# Designing a nanobody against an Actinomycetes Zn-ribbon protein

A site built from strands, loops and the edges of helices poses a mixed chemical problem: a binder must satisfy exposed backbone groups and cover nonpolar side chains while accommodating nearby charges of both signs. The target presenting this site was a Zn-ribbon-containing nucleic-acid-binding protein from Actinomycetes.

Target sequence: MTYQGLLPDTHNVLTAPFWAATHERRLTAQRCSSCSVFRWPPSELCPECVSTAATWTQLAGTAEVWSYAVYHRSMHPAFTAVPYTVALLELPEGIRMYGAVVTSTGDADADGEVKIGDQVRAAFERTEDDVVLVRWIPSEEESALAAVQLEEQP

Starting nanobody: QVQLQESGGGLVQAGGSLRVSCAASGRTLGDYAVAWFRQAPGKEREFLAAMLGSRPYKYGDSVRGRFTISRDYAKNSVDLQLDGLRPEDTAVYYCAANSEGYLSRPAKWYDYWGQGTQVTVSS

Co-folded model of the target and the binder:
Amino acid sequence: MTYQGLLPDTHNVLTAPFWAATHERRLTAQRCSSCSVFRWPPSELCPECVSTAATWTQLAGTAEVWSYAVYHRSMHPAFTAVPYTVALLELPEGIRMYGAVVTSTGDADADGEVKIGDQVRAAFERTEDDVVLVRWIPSEEESALAAVQLEEQP
Amino acid sequence: QVQLQESGGGLVQAGGSLRVSCAASGRTLGDYAVAWFRQAPGKEREFLAAMLGSRPYKYGDSVRGRFTISRDYAKNSVDLQLDGLRPEDTAVYYCAANSEGYLSRPAKWYDYWGQGTQVTVSS
């Protein structure tokens, strides 16, 4: 039952705060303390003003699919099942990041699951090794909790 | 606190189908990550499928394409349709829930479990 894909190095100094935050179900990125610009991936220097001061700041956890690819062969050791979808995601904070998008059944019909412009939201997957990974899900799936709340509670 | 009860197990011939159901009482399942596992004698529990809200999240490799997880809001249940059954699918089938809201495949991260329902597939 061990996760067989590559796991991130959660002890890398640049990224450790990101992984600590996922354990609290928070998606974070560096925000420059000097010019307030968010950046991704993490880096020692702000790309806008070259300041070394940044604070890991919680993101909204939402994104729009900018582009995606469906892989019918594993092209990376972290993906042991096919097909899988990796998207380049545009976040409202002005950054882009790659992320795995959850498809419904594991069947090859990924064209019906992900389209450019789709709205997605971060979810958190706890692995055997207690690393918490970010998975992106269609935003419409979150309304199941809201639908439950519309029912009267005894 | 949620209580889980599986039903729908039984004896079926190879190639046949069954539907197992995980009914919840005490609370609705909307706040929980809900999964199905199975355990054959002498083996560890095997992850089969999980719900993410109203959609399937993940299927185990051995059952992908044959099993379908779904949610029935009226019954407050999560069901697993078992198609194309093989003798190797013989096991006790368990449903489980994770109250912390993580998605998870390892059984150790699920804190509520049903008692199980036996599925036996004859050749």

All structures were predicted, and each effect came from comparing computed interfaces rather than from measurement. Residues are numbered sequentially along each chain, not by an antibody scheme. Every change was made in the binder, and each trial was built on and compared with the best design so far, called the reference.

## 1. P56S

P56, in CDR2, only grazed target T103 and S104. Its replacement by serine was strongly disfavored by the calculation. The model could no longer place the nanobody reliably, so no new contacts could be assigned. Proline restricts the backbone, and it may have held CDR2 in a suitable shape.

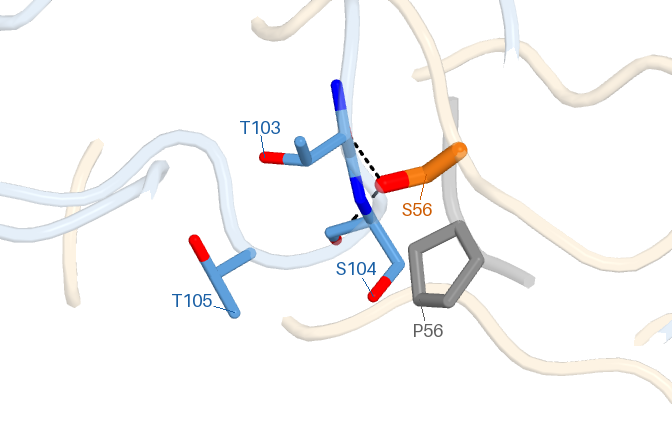
P56S, with the old side chain in gray, the new one in orange and target T103, S104 and T105 in blue. Dashes in these pictures mark polar contacts in a single prediction; some don't hold up in repeat predictions, and the text doesn't count them.

## 2. D31T

In CDR1, D31 lay against target L145 and was changed to threonine. Predicted binding was essentially unchanged, and the reference stood. T31 found no consistent partner, and binder R55 lost its salt bridge to target E141, suggesting that neither interaction contributed much.

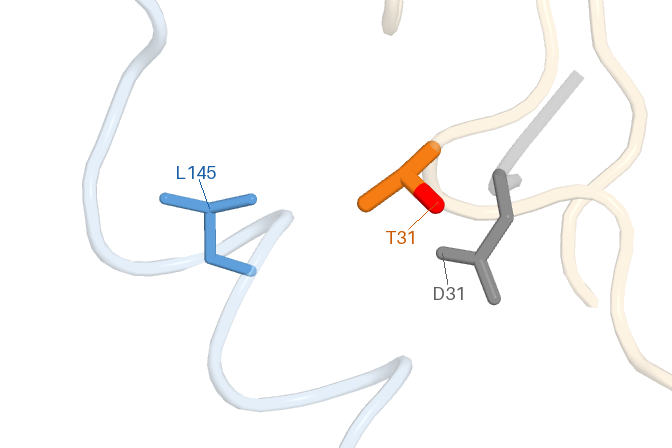
D31T beside target L145.

## 3. L103I and P106N

Two CDR3 residues changed together. L103 had formed backbone hydrogen bonds with target F124 and R126 while contacting F124 and E125, and P106 had rested on target E128. The variant ranked far lower and had no dependable binding geometry. Branching near the backbone or loss of the proline could have disturbed the loop, but this trial could not separate them.

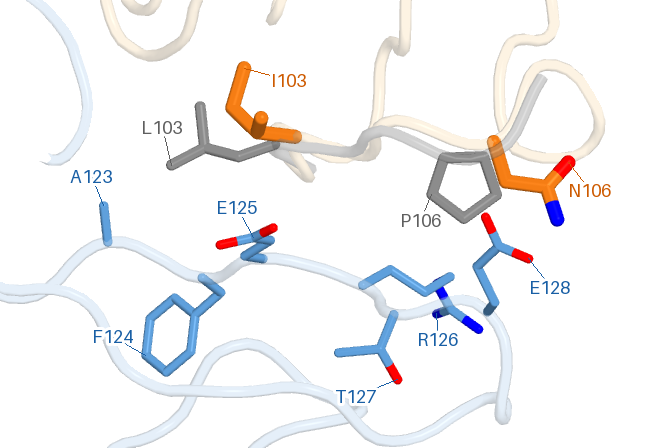
L103I and P106N along target A123 to E128.

## 4. R105E

This change reversed the charge of a CDR3 arginine that loosely approached target Y3, E125 and R126. Predicted binding was stronger, and the variant became the reference. The nanobody shifted, giving binder K58 a salt bridge to target E125 and bringing binder Y59 against target G106. E105 itself sat near the like charge of target E125, so the benefit probably came from the repositioning.

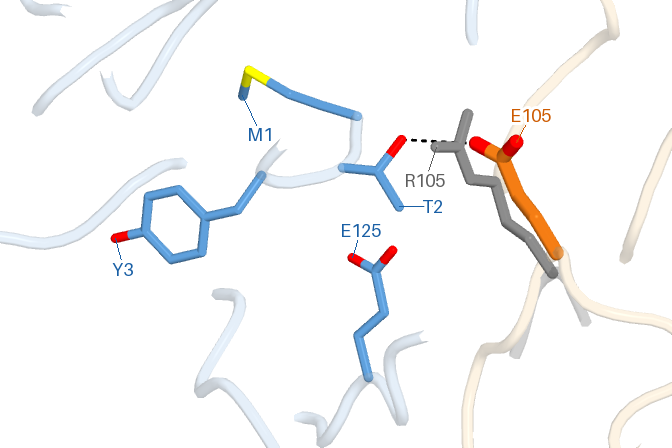
R105E with target M1, T2, Y3 and E125.

## 5. S54R

S54 of CDR2, in marginal contact with target E141, became arginine. The design ranked about level with the reference and was not retained. R54 reached target E140 without forming a salt bridge, and this contact may have been too slight to repay the ordering of a long side chain.

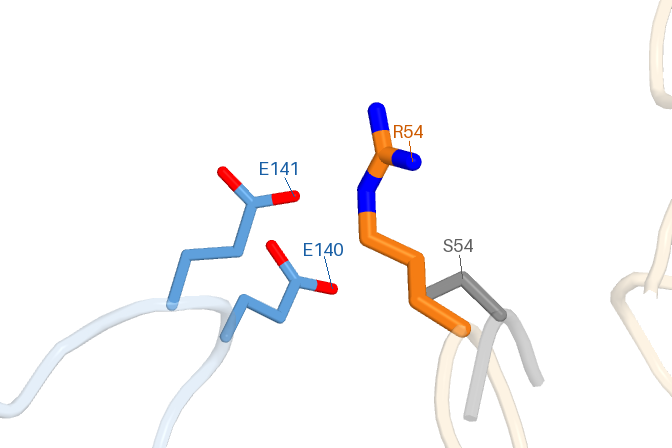
S54R near target E140 and E141.

## 6. P56Q and L103Y

Before this pair of changes, P56 contacted target S104, while L103 lay along target F124 and E125. The pair was predicted to weaken binding. Q56 made only glancing contacts, and Y103 kept the backbone hydrogen bonds but no longer packed against target F124. In the shifted complex, binder R64 met target D107, but binder Y57 and K58 lost their polar bonds to target E125. Those losses plausibly explained the decline, although either change could have caused them.

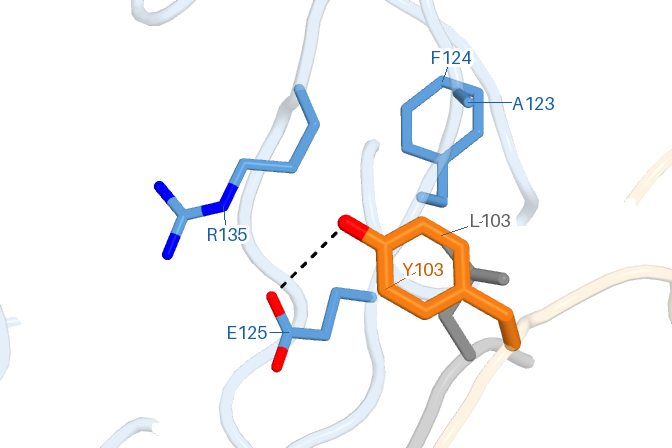
L103Y with target A123, F124, E125 and R135.

## 7. R55F

In the reference, R55 of CDR2 touched target P138, E140 and E141 and formed a salt bridge with E140. With phenylalanine in its place, the design ranked higher and became the reference. The nanobody moved, and F55 settled among target V102, T103, I137 and P138, while binder L103 ceased to press against target F124. Covering this largely nonpolar patch was probably worth more than a salt bridge competing with water.

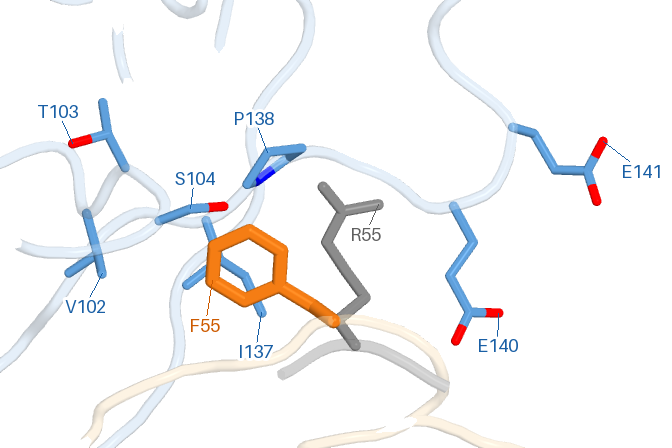
R55F among target V102, T103, I137, P138, E140 and E141.

## 8. S104Q and W109Q

Glutamine replaced two CDR3 residues. Binder S104 had hydrogen-bonded to the backbone of target R126, and W109 had covered target R126 and D130 while bonding to the backbone of T127. Predicted binding became much weaker. Both glutamines merely brushed target R126, and binder P106 and K108 lost contacts with target E128. New hydrogen bonds from binder S54 to target E140 did not compensate. The loop's fit apparently depended on the small hydroxyl, the broad indole ring or both.

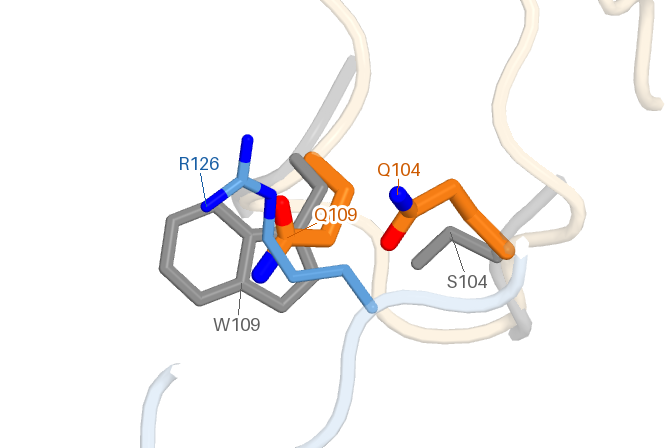
S104Q and W109Q near target R126, with the old binder laid onto the new pose.

## 9. F55Y and Y57K

These changes involved two aromatic residues of CDR2. F55 occupied the nonpolar patch, and Y57 contacted target V102, E125 and R135, with a hydrogen bond to E125. By the model, the variant was far less likely to bind. Y55 lay against target S104 instead, and K57 made only faint contacts, although binder P56 moved onto target V102 and I137. Losing both rings from their sites was the likely cause, with each change's share unresolved.

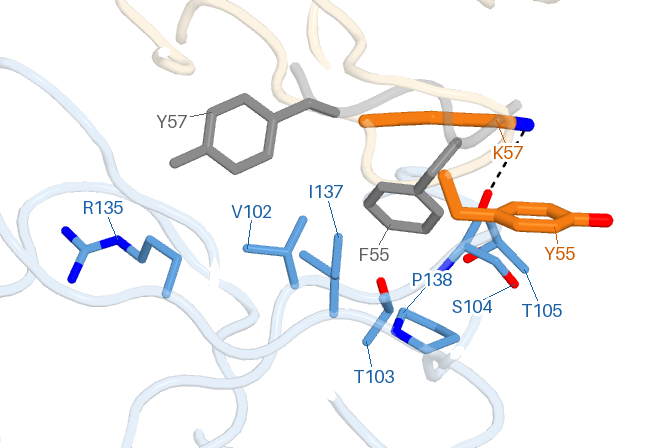
F55Y and Y57K with target V102 to T105, R135, I137 and P138.

## 10. L103N

L103, still bonded to the target backbone and resting against target E125, became asparagine, which is similar in size but polar. The calculation disfavored the change. The backbone hydrogen bonds survived and binder Y57 gained target I137, but N103 no longer packed against target E125. A nonpolar side chain therefore seemed to add something beyond backbone pairing.

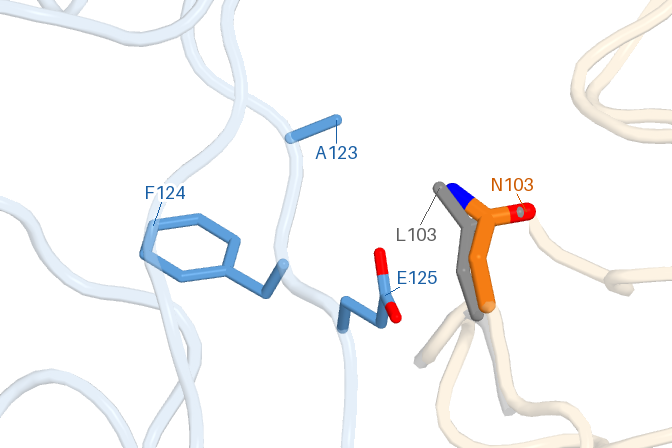
L103N beside target A123, F124 and E125.

## 11. L52Y

Tyrosine replaced L52, a CDR2 residue that scarcely reached target A123 and I137. The predicted effect was neutral, and leucine was kept. Y52 made fuller contact with target R121, A123 and I137, so the contacts alone did not explain the lack of gain.

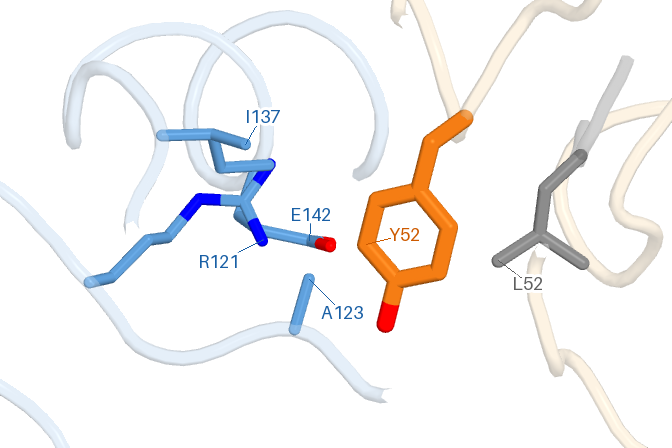
L52Y with target R121, A123, I137 and E142.

## 12. Y57H and G101E

Y57 lay across target V102, E125 and R135, whereas G101 of CDR3 only skirted target R25 and F124. Changing both lowered the ranking. E101 gained no contacts, H57 was left loosely near target G106 and D107, and binder F55 lost target V102, although binder R64 formed a salt bridge with target D107. The pattern pointed toward loss of the tyrosine, but a cost from replacing glycine could not be excluded.

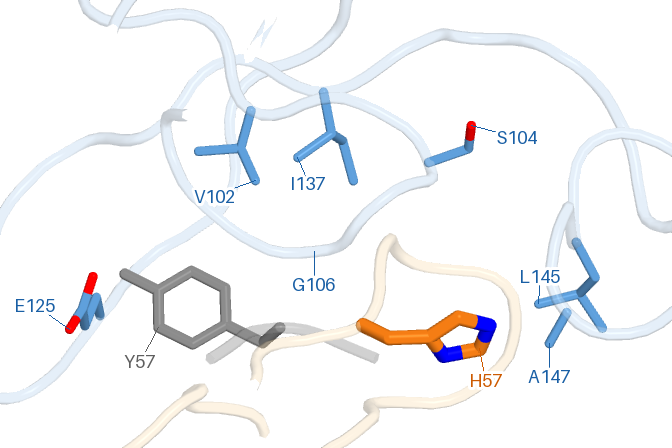
Y57H with target V102, S104, G106, E125 and I137.

## 13. Y57I

Y57 was next changed alone, exchanging the phenol group that bonded to target E125 for a branched aliphatic side chain. Predicted binding was weaker. I57 hardly engaged the target, and the complex rearranged: binder F55 left target V102 and P138 for A123 and R135, and binder L103 lost its contact with target E125. Hydrophobicity alone appeared insufficient at a position where tyrosine supplied reach, a flat ring and a hydrogen bond.

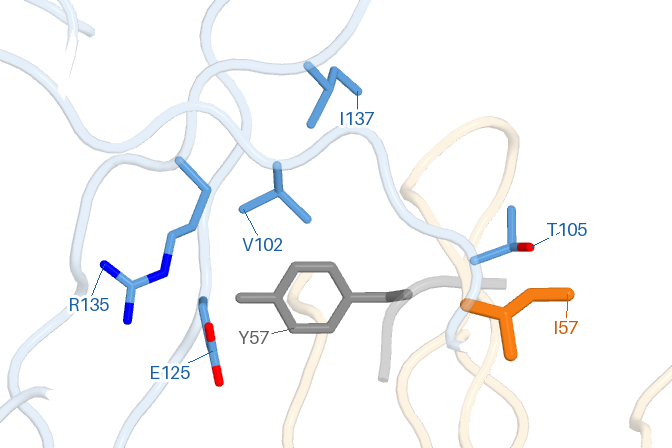
Y57I with target V102, T105, E125, R135 and I137.

## 14. L103M

L103, whose side chain met target E125, became the longer, flexible methionine. The calculation had no clear preference, so the reference remained. M103 preserved the backbone hydrogen bonds and contacted target A123, E125 and R135. The position seemed to tolerate another nonpolar chain without rewarding extra reach.

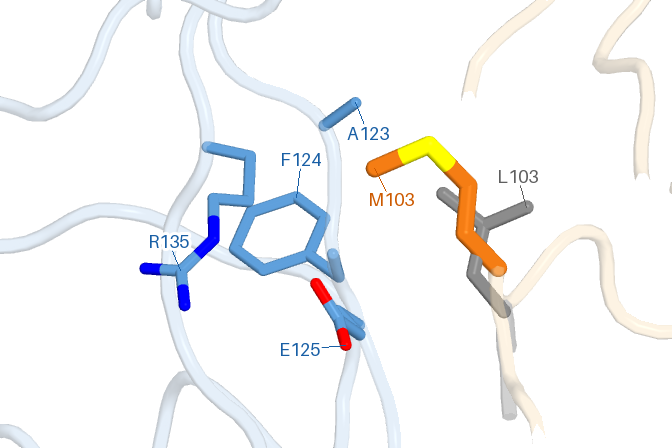
L103M with target A123, F124, E125 and R135.

## 15. Y102F and L103I

Y102 of CDR3 sat among target R25, F124, R126 and V132 and hydrogen-bonded to the backbone of target H23, while L103 paired with the target strand. Together, the changes were predicted to strengthen binding, and both entered the reference. In the shifted complex, F102 lacked that hydrogen bond but kept its neighbors and lay against H23, and I103 retained leucine's contacts. Binder Y57 gained target I137, and binder S104 exchanged its hydrogen bond to target R126 for a packing contact.

Closer nonpolar fit may have outweighed the lost bonds, though neither change could be credited alone. Because isoleucine was accommodated here, P106N became the likelier source of the loss in trial 3, albeit in a different background.

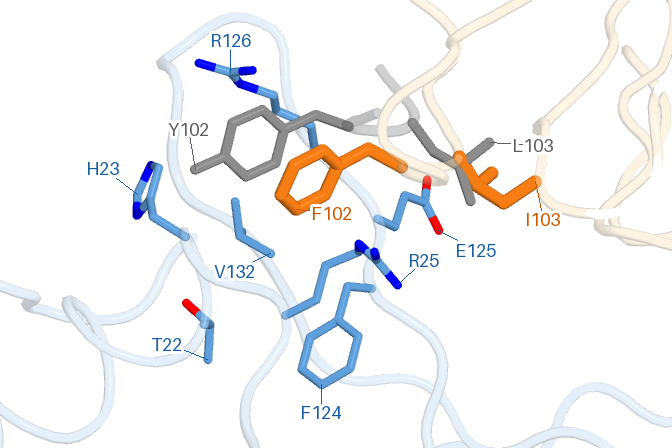
Y102F and L103I with target H23, R25, F124, E125, R126 and V132.

## 16. L52I

L52, still at the fringe of target A123 and I137, was exchanged for its isomer. The ranking hardly moved, and the change was not kept. I52 only skimmed target R121 and I137, while binder R64 gained target D107 and binder S104 lost target R126. As with tyrosine, the result suggested that position 52 had little influence.

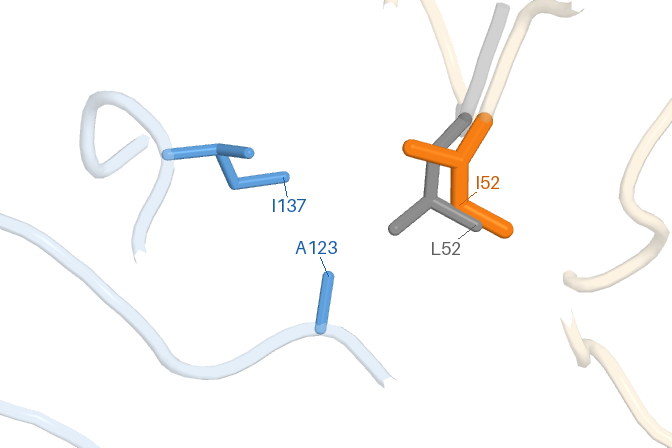
L52I near target A123 and I137.

## What the predictions favor at this site

The best design came from trial 15 and carried R55F, Y102F, L103I and R105E. It ranked far above the starting nanobody, and its interface was predicted with confidence.

Final sequence: QVQLQESGGGLVQAGGSLRVSCAASGRTLGDYAVAWFRQAPGKEREFLAAMLGSFPYKYGDSVRGRFTISRDYAKNSVDLQLDGLRPEDTAVYYCAANSEGFISEPAKWYDYWGQGTQVTVSS

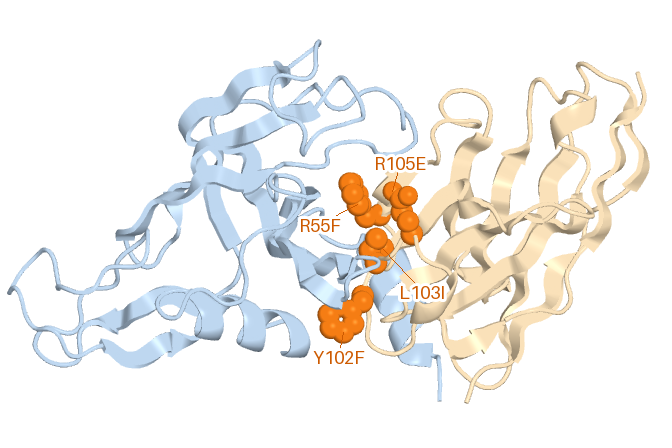
The final complex, with the target in pale blue, the binder in pale orange and the side chains that differ from the start as orange spheres.

The predictions favored a CDR3 that paired its backbone with target F124 and R126 through position 103. Leucine, methionine or isoleucine suited that position, next to an aromatic ring at 102 that needed no hydroxyl in the final combination. Binder E100 and K108 formed salt bridges with target R126 and E128, respectively, and binder S104, P106 and W109 completed the contact along this stretch. Glutamate was preferred to arginine at binder position 105, despite a nearby negative charge.

In CDR2, the model favored phenylalanine at 55 over the patch around target V102, I137 and P138, proline at 56, and tyrosine at 57, which joined binder K58 in engaging target E125. Added contacts from binder positions 52 and 54 brought no predicted gain.

On the evidence of single changes, the binder residues to avoid were serine at 56, isoleucine at 57 and asparagine at 103. Paired changes also argued, less specifically, against disturbing binder F55, S104, P106 or W109.